# Shaping a minibinder for thioredoxin

The target is thioredoxin from Bacteroidota.

Target sequence: MMKTIENNKDYETLIGQEKPILLDFYADWCGPCQSLLPIVEKLATEYEGKIEIQKVNVDKNSGLASKFGVRSIPSLFFLKKGKVVDKLNGAVPESVIREKLEVLLN

Starting binder sequence: GEEEENEEVEKYTAYFQRDPNGPFYEVDLPPKPTLKEVIKEVKEYAKENNFKSAIVKITTKSGKVYTKDLTKELQ

All the structures and changes in binding described here come from computation, not from measurement.

## The binder's second strand and the loop after it

The first candidate carries Tyr25Thr, on the binder's second strand, where the tyrosine rests against the target's Ser72. The prediction is that this leaves the binder holding the target far less tightly than the starting design does. No reliable bound arrangement emerges. Threonine usually suits a strand, but it may be too short to cover the surface that tyrosine does.

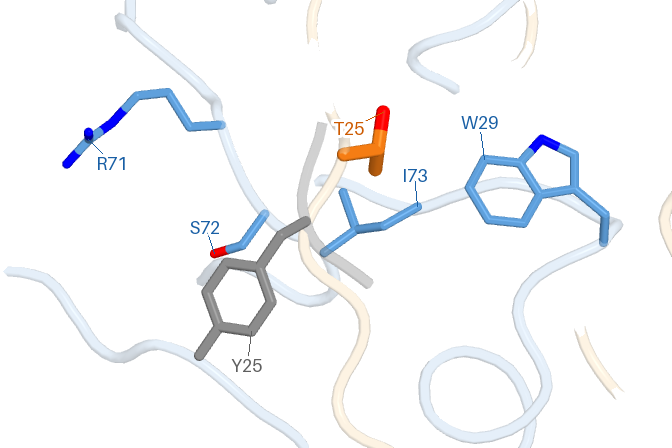
Tyr25Thr, with the old side chain in gray, the new one in orange, and the target's Trp29, Arg71, Ser72 and Ile73 in blue. These views use one predicted model apiece and draw its polar contacts as dashes; only those that persist from model to model count as bonds in the text.

Asp28Pro changes a binder loop residue that forms a salt bridge with the target's Arg71. Against the best design so far, still the starting one, predicted binding deteriorates sharply. The binder cannot be placed on the target with confidence. Proline removes the negative charge and restricts the backbone, and either could be responsible.

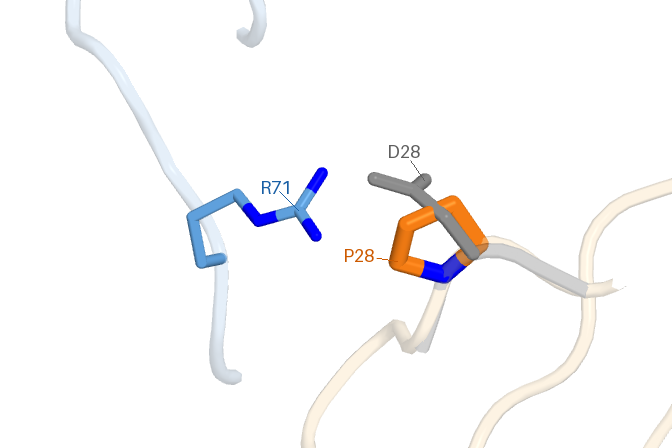
Asp28Pro near the target's Arg71, with the variant laid onto the earlier design's pose.

## Around the target's Trp29

The next candidate combines Asn21Glu and Ile55Leu. The binder's Asn21, in a loop, grazes the target's Pro32, while Ile55, on the third strand, leans on the target's Trp29. Relative to the best design so far, the pair makes a poorer predicted binder. Both new residues keep the old contacts, so these do not explain the decline.

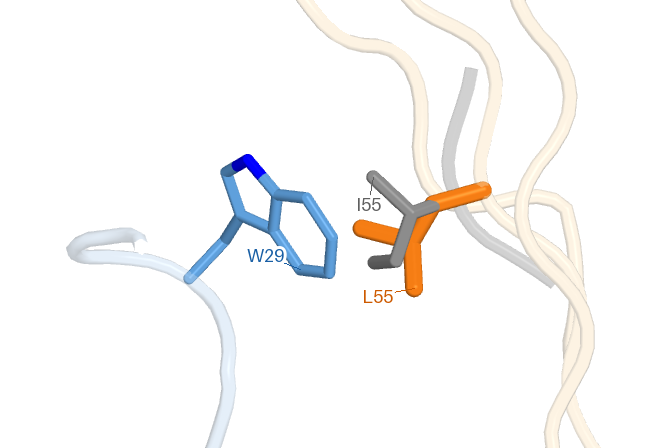
Ile55Leu beside the target's Trp29.

Phe24Met and Lys57Arg come next. The binder's Phe24 lies against the target's Trp29 and Cys30 and shares a backbone hydrogen bond with its Ile73. The binder's Lys57 forms a salt bridge with the target's Asp59 and a hydrogen bond to that residue's backbone. Our calculations indicate that the mutations strongly disfavor complex formation. They give no trustworthy pose to inspect. Losing the flat phenyl ring is a plausible cause, though this candidate cannot separate the two changes.

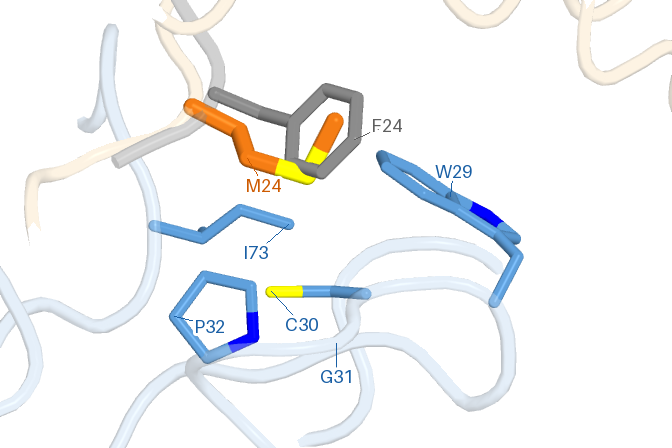
Phe24Met with the target's Trp29, Cys30, Gly31, Pro32 and Ile73.

Another candidate pairs Tyr15Asn with Lys57Val, replacing a first-strand tyrosine that touches the target's Trp29 and the lysine that bonds to its Asp59. The binder is expected to hold the target about as tightly as before, and neither mutation is kept. Asn15 still meets Trp29, while Val57 only brushes Trp29 and Asp59. The lysine's salt bridge therefore looks dispensable, unless one mutation is offsetting the other.

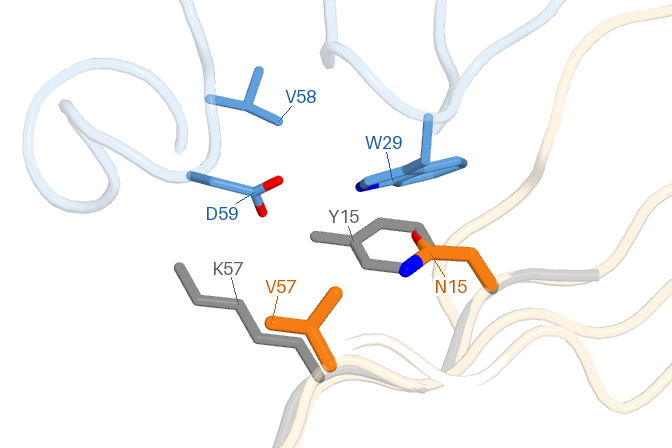
Tyr15Asn and Lys57Val with the target's Trp29, Val58 and Asp59.

## The target's Arg71 and its surroundings

Asp28Thr and Ile55Gln alter the aspartate that pairs with the target's Arg71 and the isoleucine on its Trp29. Compared with the best design so far, computed binding falls steeply, and no dependable complex is found. Removing the charge at 28 could be costly, as could putting a polar amide against the tryptophan ring.

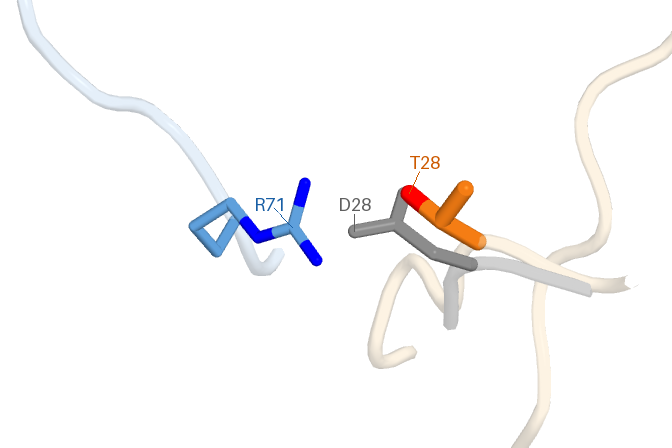
Asp28Thr near the target's Arg71, with the variant superimposed on the earlier design's pose.

Phe24Ser arrives together with Glu26Gln. The binder's Phe24 covers the target's Trp29 and Cys30, and its Glu26 engages the target's Arg71 through packing, a salt bridge and a hydrogen bond between backbones. The result is a far poorer predicted binder than the best design so far, with an uncertain position on the target. Small, polar serine probably cannot replace the ring's packing, but the glutamine's share of the effect is unknown.

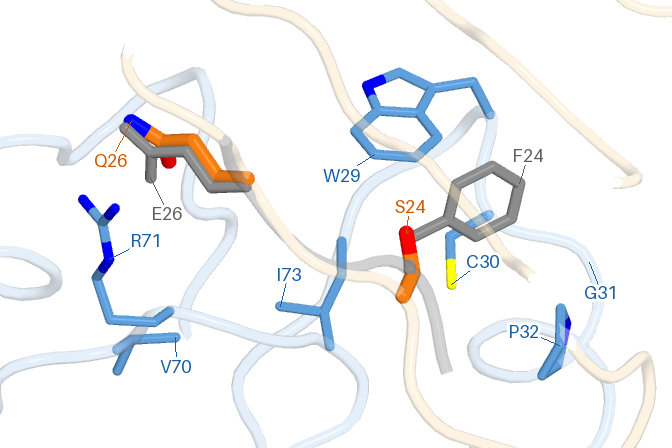
Phe24Ser and Glu26Gln laid onto the earlier design's pose, with target residues including Trp29, Cys30, Arg71 and Ile73.

Glu26Met changes only the glutamate that lies along the target's Arg71 and pairs with its charge. Our calculations indicate that it strongly favors complex formation, and this becomes the best design so far. The salt bridge is gone, but Met26 keeps the backbone hydrogen bond and the packing against Arg71.

Arginine has a hydrocarbon stretch below its charged tip, which a flexible, nonpolar methionine can lie against. A glutamate must give up some of its surrounding water to sit in an interface, and here the salt bridge may not have repaid that cost.

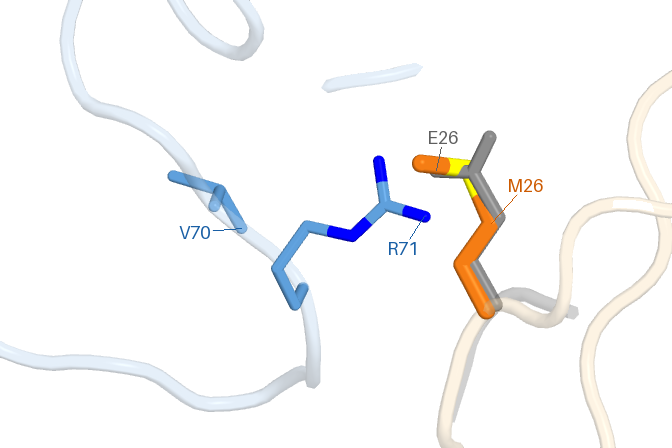
Glu26Met beside the target's Val70 and Arg71.

## The binder's third strand

With Met26 in place, the next candidate adds Ile55Val and Lys57Arg. The isoleucine contacts the target's Trp29, and the lysine rests on its Asp59 with a salt bridge and a hydrogen bond. The binder is predicted to grip the target more tightly, so both mutations are carried forward along with Met26.

Val55 still touches Trp29. Arg57 lies against Asp59 without the lysine's polar bonds, and the backbone of the binder's Met26 gains a further hydrogen bond to the target's Arg71. The binder may be settling into a slightly different fit, though neither mutation can be credited alone.

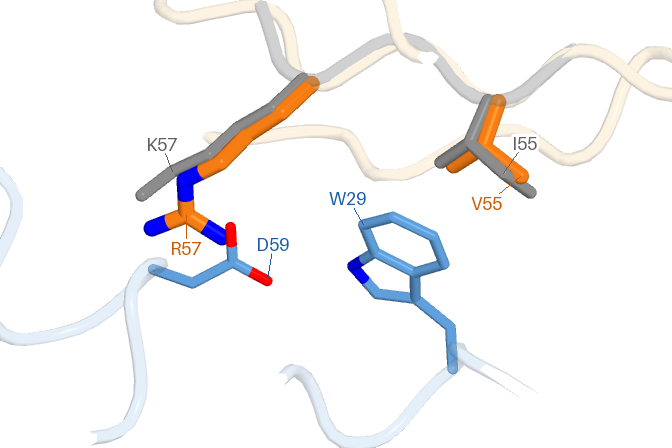
Ile55Val and Lys57Arg with the target's Trp29 and Asp59.

## The second strand and the edge near the target's Pro32

Phe24Met now appears by itself, replacing the ring that sits on the target's Trp29 and Cys30. Against the new best design, modelled binding deteriorates greatly. Met24 touches both residues, reaches the target's Pro32 and keeps the backbone bond to its Ile73, but the binder's Met26 loses its added hydrogen bond. Touching more residues need not mean fitting better: a rigid aromatic face may seat this strand in a way that a flexible chain cannot.

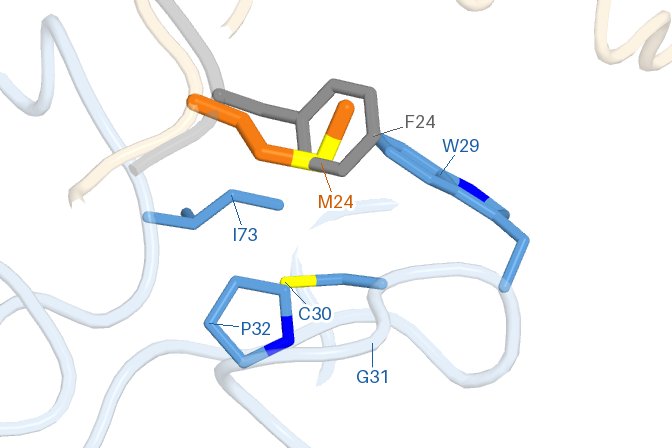
Phe24Met among the target's Trp29, Cys30, Gly31, Pro32 and Ile73.

Gln17Lys and Tyr25Trp change a first-strand glutamine that skims the target's Pro32 and the tyrosine on its Ser72. Relative to the best design so far, they make a much poorer predicted binder. Lys17 rests more fully on Pro32, and Trp25 still meets Ser72, so the contacts offer no clear explanation.

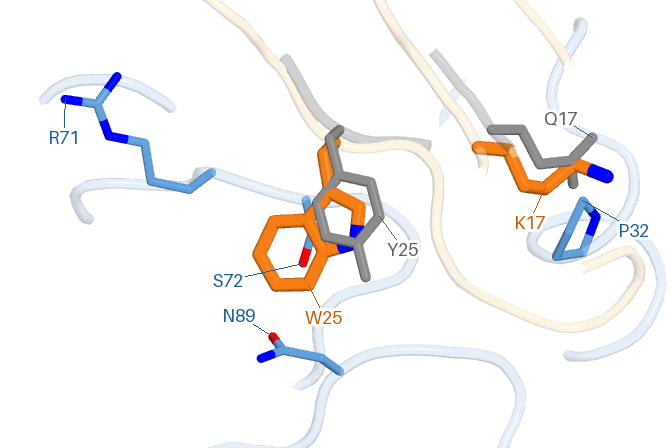
Gln17Lys and Tyr25Trp with the target's Pro32, Arg71, Ser72 and Asn89.

Phe24Trp and Tyr25Trp enlarge neighboring binder rings, the first facing the target's Trp29 and Cys30 and the second its Ser72. Our calculations indicate that this disfavors complex formation. Those contacts all survive, as does the backbone bond to the target's Ile73. The bulkier rings may fit less comfortably, although the contacts do not show it.

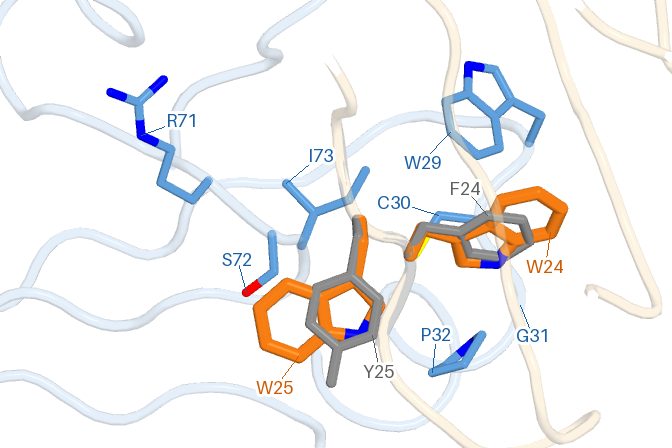
Phe24Trp and Tyr25Trp with target residues including Trp29, Cys30, Ser72 and Ile73.

The next candidate carries Gln17Met and Met26Arg. The binder's Gln17 just reaches the target's Pro32, while Met26 by now lies against the target's Val70 and Arg71 and hydrogen-bonds to the latter through its backbone. The binder is expected to hold the target less tightly. Met17 settles onto Pro32, and the binder's Tyr15 picks up contact with the target's Ile73. Arg26 keeps the backbone pairing and packing with Arg71 but brings two positive charges close together. Repulsion is a likely contributor, though it is not tested in isolation.

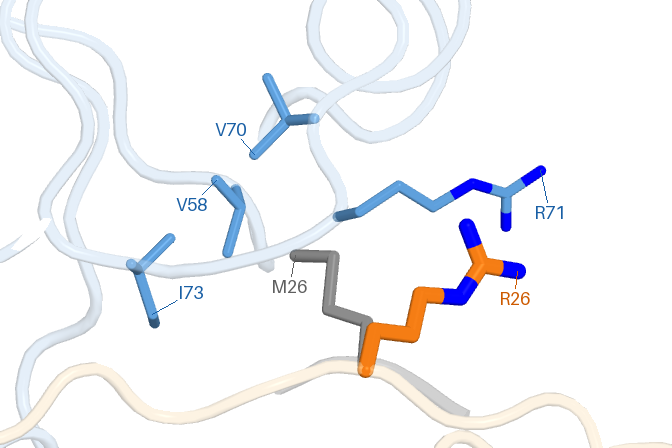
Met26Arg with the target's Val58, Val70, Arg71 and Ile73.

Asn21Gln and Phe24Val alter the loop residue that grazes the target's Pro32 and the ring on its Trp29 and Cys30. Compared with the best design so far, predicted binding drops a long way. Gln21 remains a glancing contact, and Val24 touches the target's Trp29, Cys30 and Ile73 with its backbone bond intact. Elsewhere, the binder's Met26 loses its packing and added hydrogen bond with the target's Arg71, and the binder's Thr67 comes off Trp29. A smaller residue at 24 may shift the binder enough to loosen other parts of the interface.

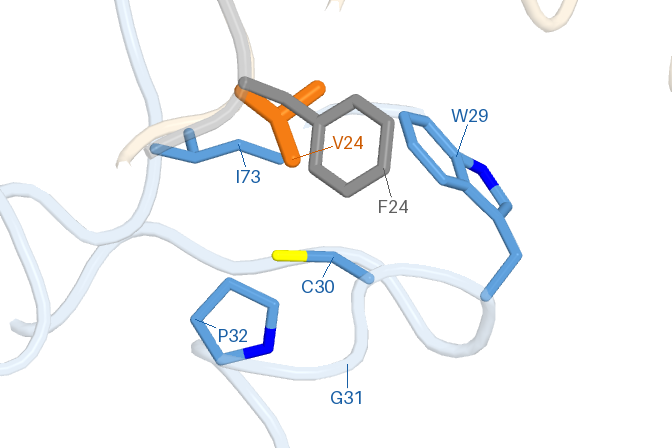
Phe24Val with the target's Trp29, Cys30, Gly31, Pro32 and Ile73.

## The binder's first strand

Tyr15Thr shortens a binder side chain that lies against the target's Trp29. Relative to the best design so far, it makes a far poorer binder in the prediction. Thr15 still touches Trp29, but the binder's Thr67 no longer does. Losing the ring is not a sufficient explanation, since asparagine was tolerated here earlier, alongside Lys57Val. Threonine's branched shape may instead disturb how neighboring residues gather around the tryptophan.

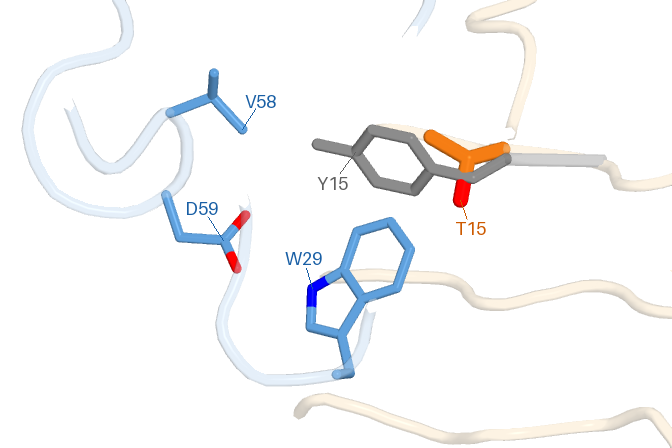
Tyr15Thr with the target's Trp29, Val58 and Asp59.

Tyr15Phe removes just the hydroxyl from the same tyrosine on the target's Trp29. Our calculations indicate that it is roughly neutral toward complex formation, and tyrosine stays. Phe15 contacts the target's Trp29 and Val58, and the binder's Arg57 gains a hydrogen bond to the Val58 backbone, while its Met26 loses the added bond to the target's Arg71. The hydroxyl seems unnecessary, with small gains and losses perhaps cancelling.

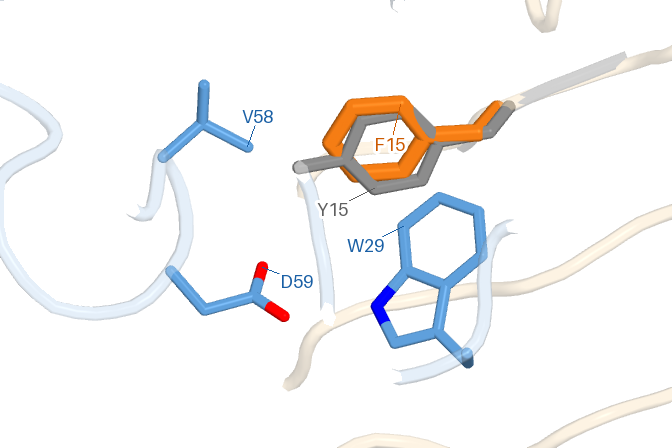
Tyr15Phe with the target's Trp29, Val58 and Asp59.

## The interface as a whole

The best design overall carries Glu26Met, Ile55Val and Lys57Arg. It is predicted to bind far better than the starting design, and its interface is modelled with confidence.

Final binder sequence: GEEEENEEVEKYTAYFQRDPNGPFYMVDLPPKPTLKEVIKEVKEYAKENNFKSAVVRITTKSGKVYTKDLTKELQ

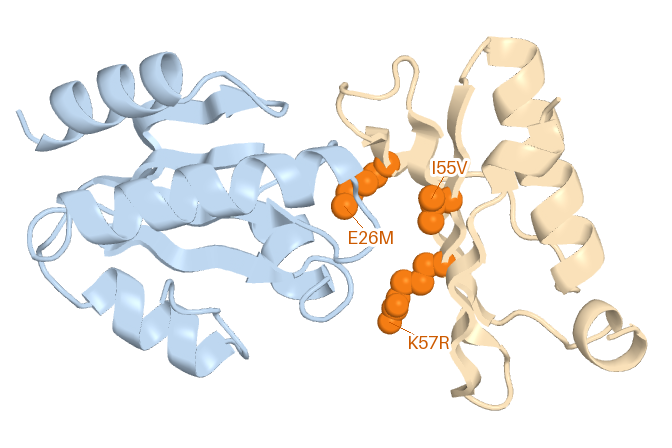
The final complex, with the target in pale blue, the binder in pale orange, and the side chains changed by Glu26Met, Ile55Val and Lys57Arg as orange spheres.

The predictions favor a binder whose second strand pairs its backbone with the target's Arg71 and Ile73. On that strand, they prefer phenylalanine at 24 over the target's Trp29 and Cys30, tyrosine at 25 against its Ser72, and nonpolar methionine at 26 along its Val70 and Arg71. The negative partner for Arg71 seems best left in the binder's loop, at Asp28.

They also favor surrounding the target's Trp29 with binder positions 15, 55 and 67. Tyrosine or phenylalanine serves at 15, compact valine at 55 does well when paired with arginine at 57, and threonine at 67 completes the packing. A salt bridge to the target's Asp59 appears optional.

The clearest changes to avoid, each predicted to be costly by itself, are methionine at binder position 24, threonine at 15 or 25, and proline at 28. Paired mutations argue less directly against small residues at 24, tryptophan at 25, and a positive charge at 26.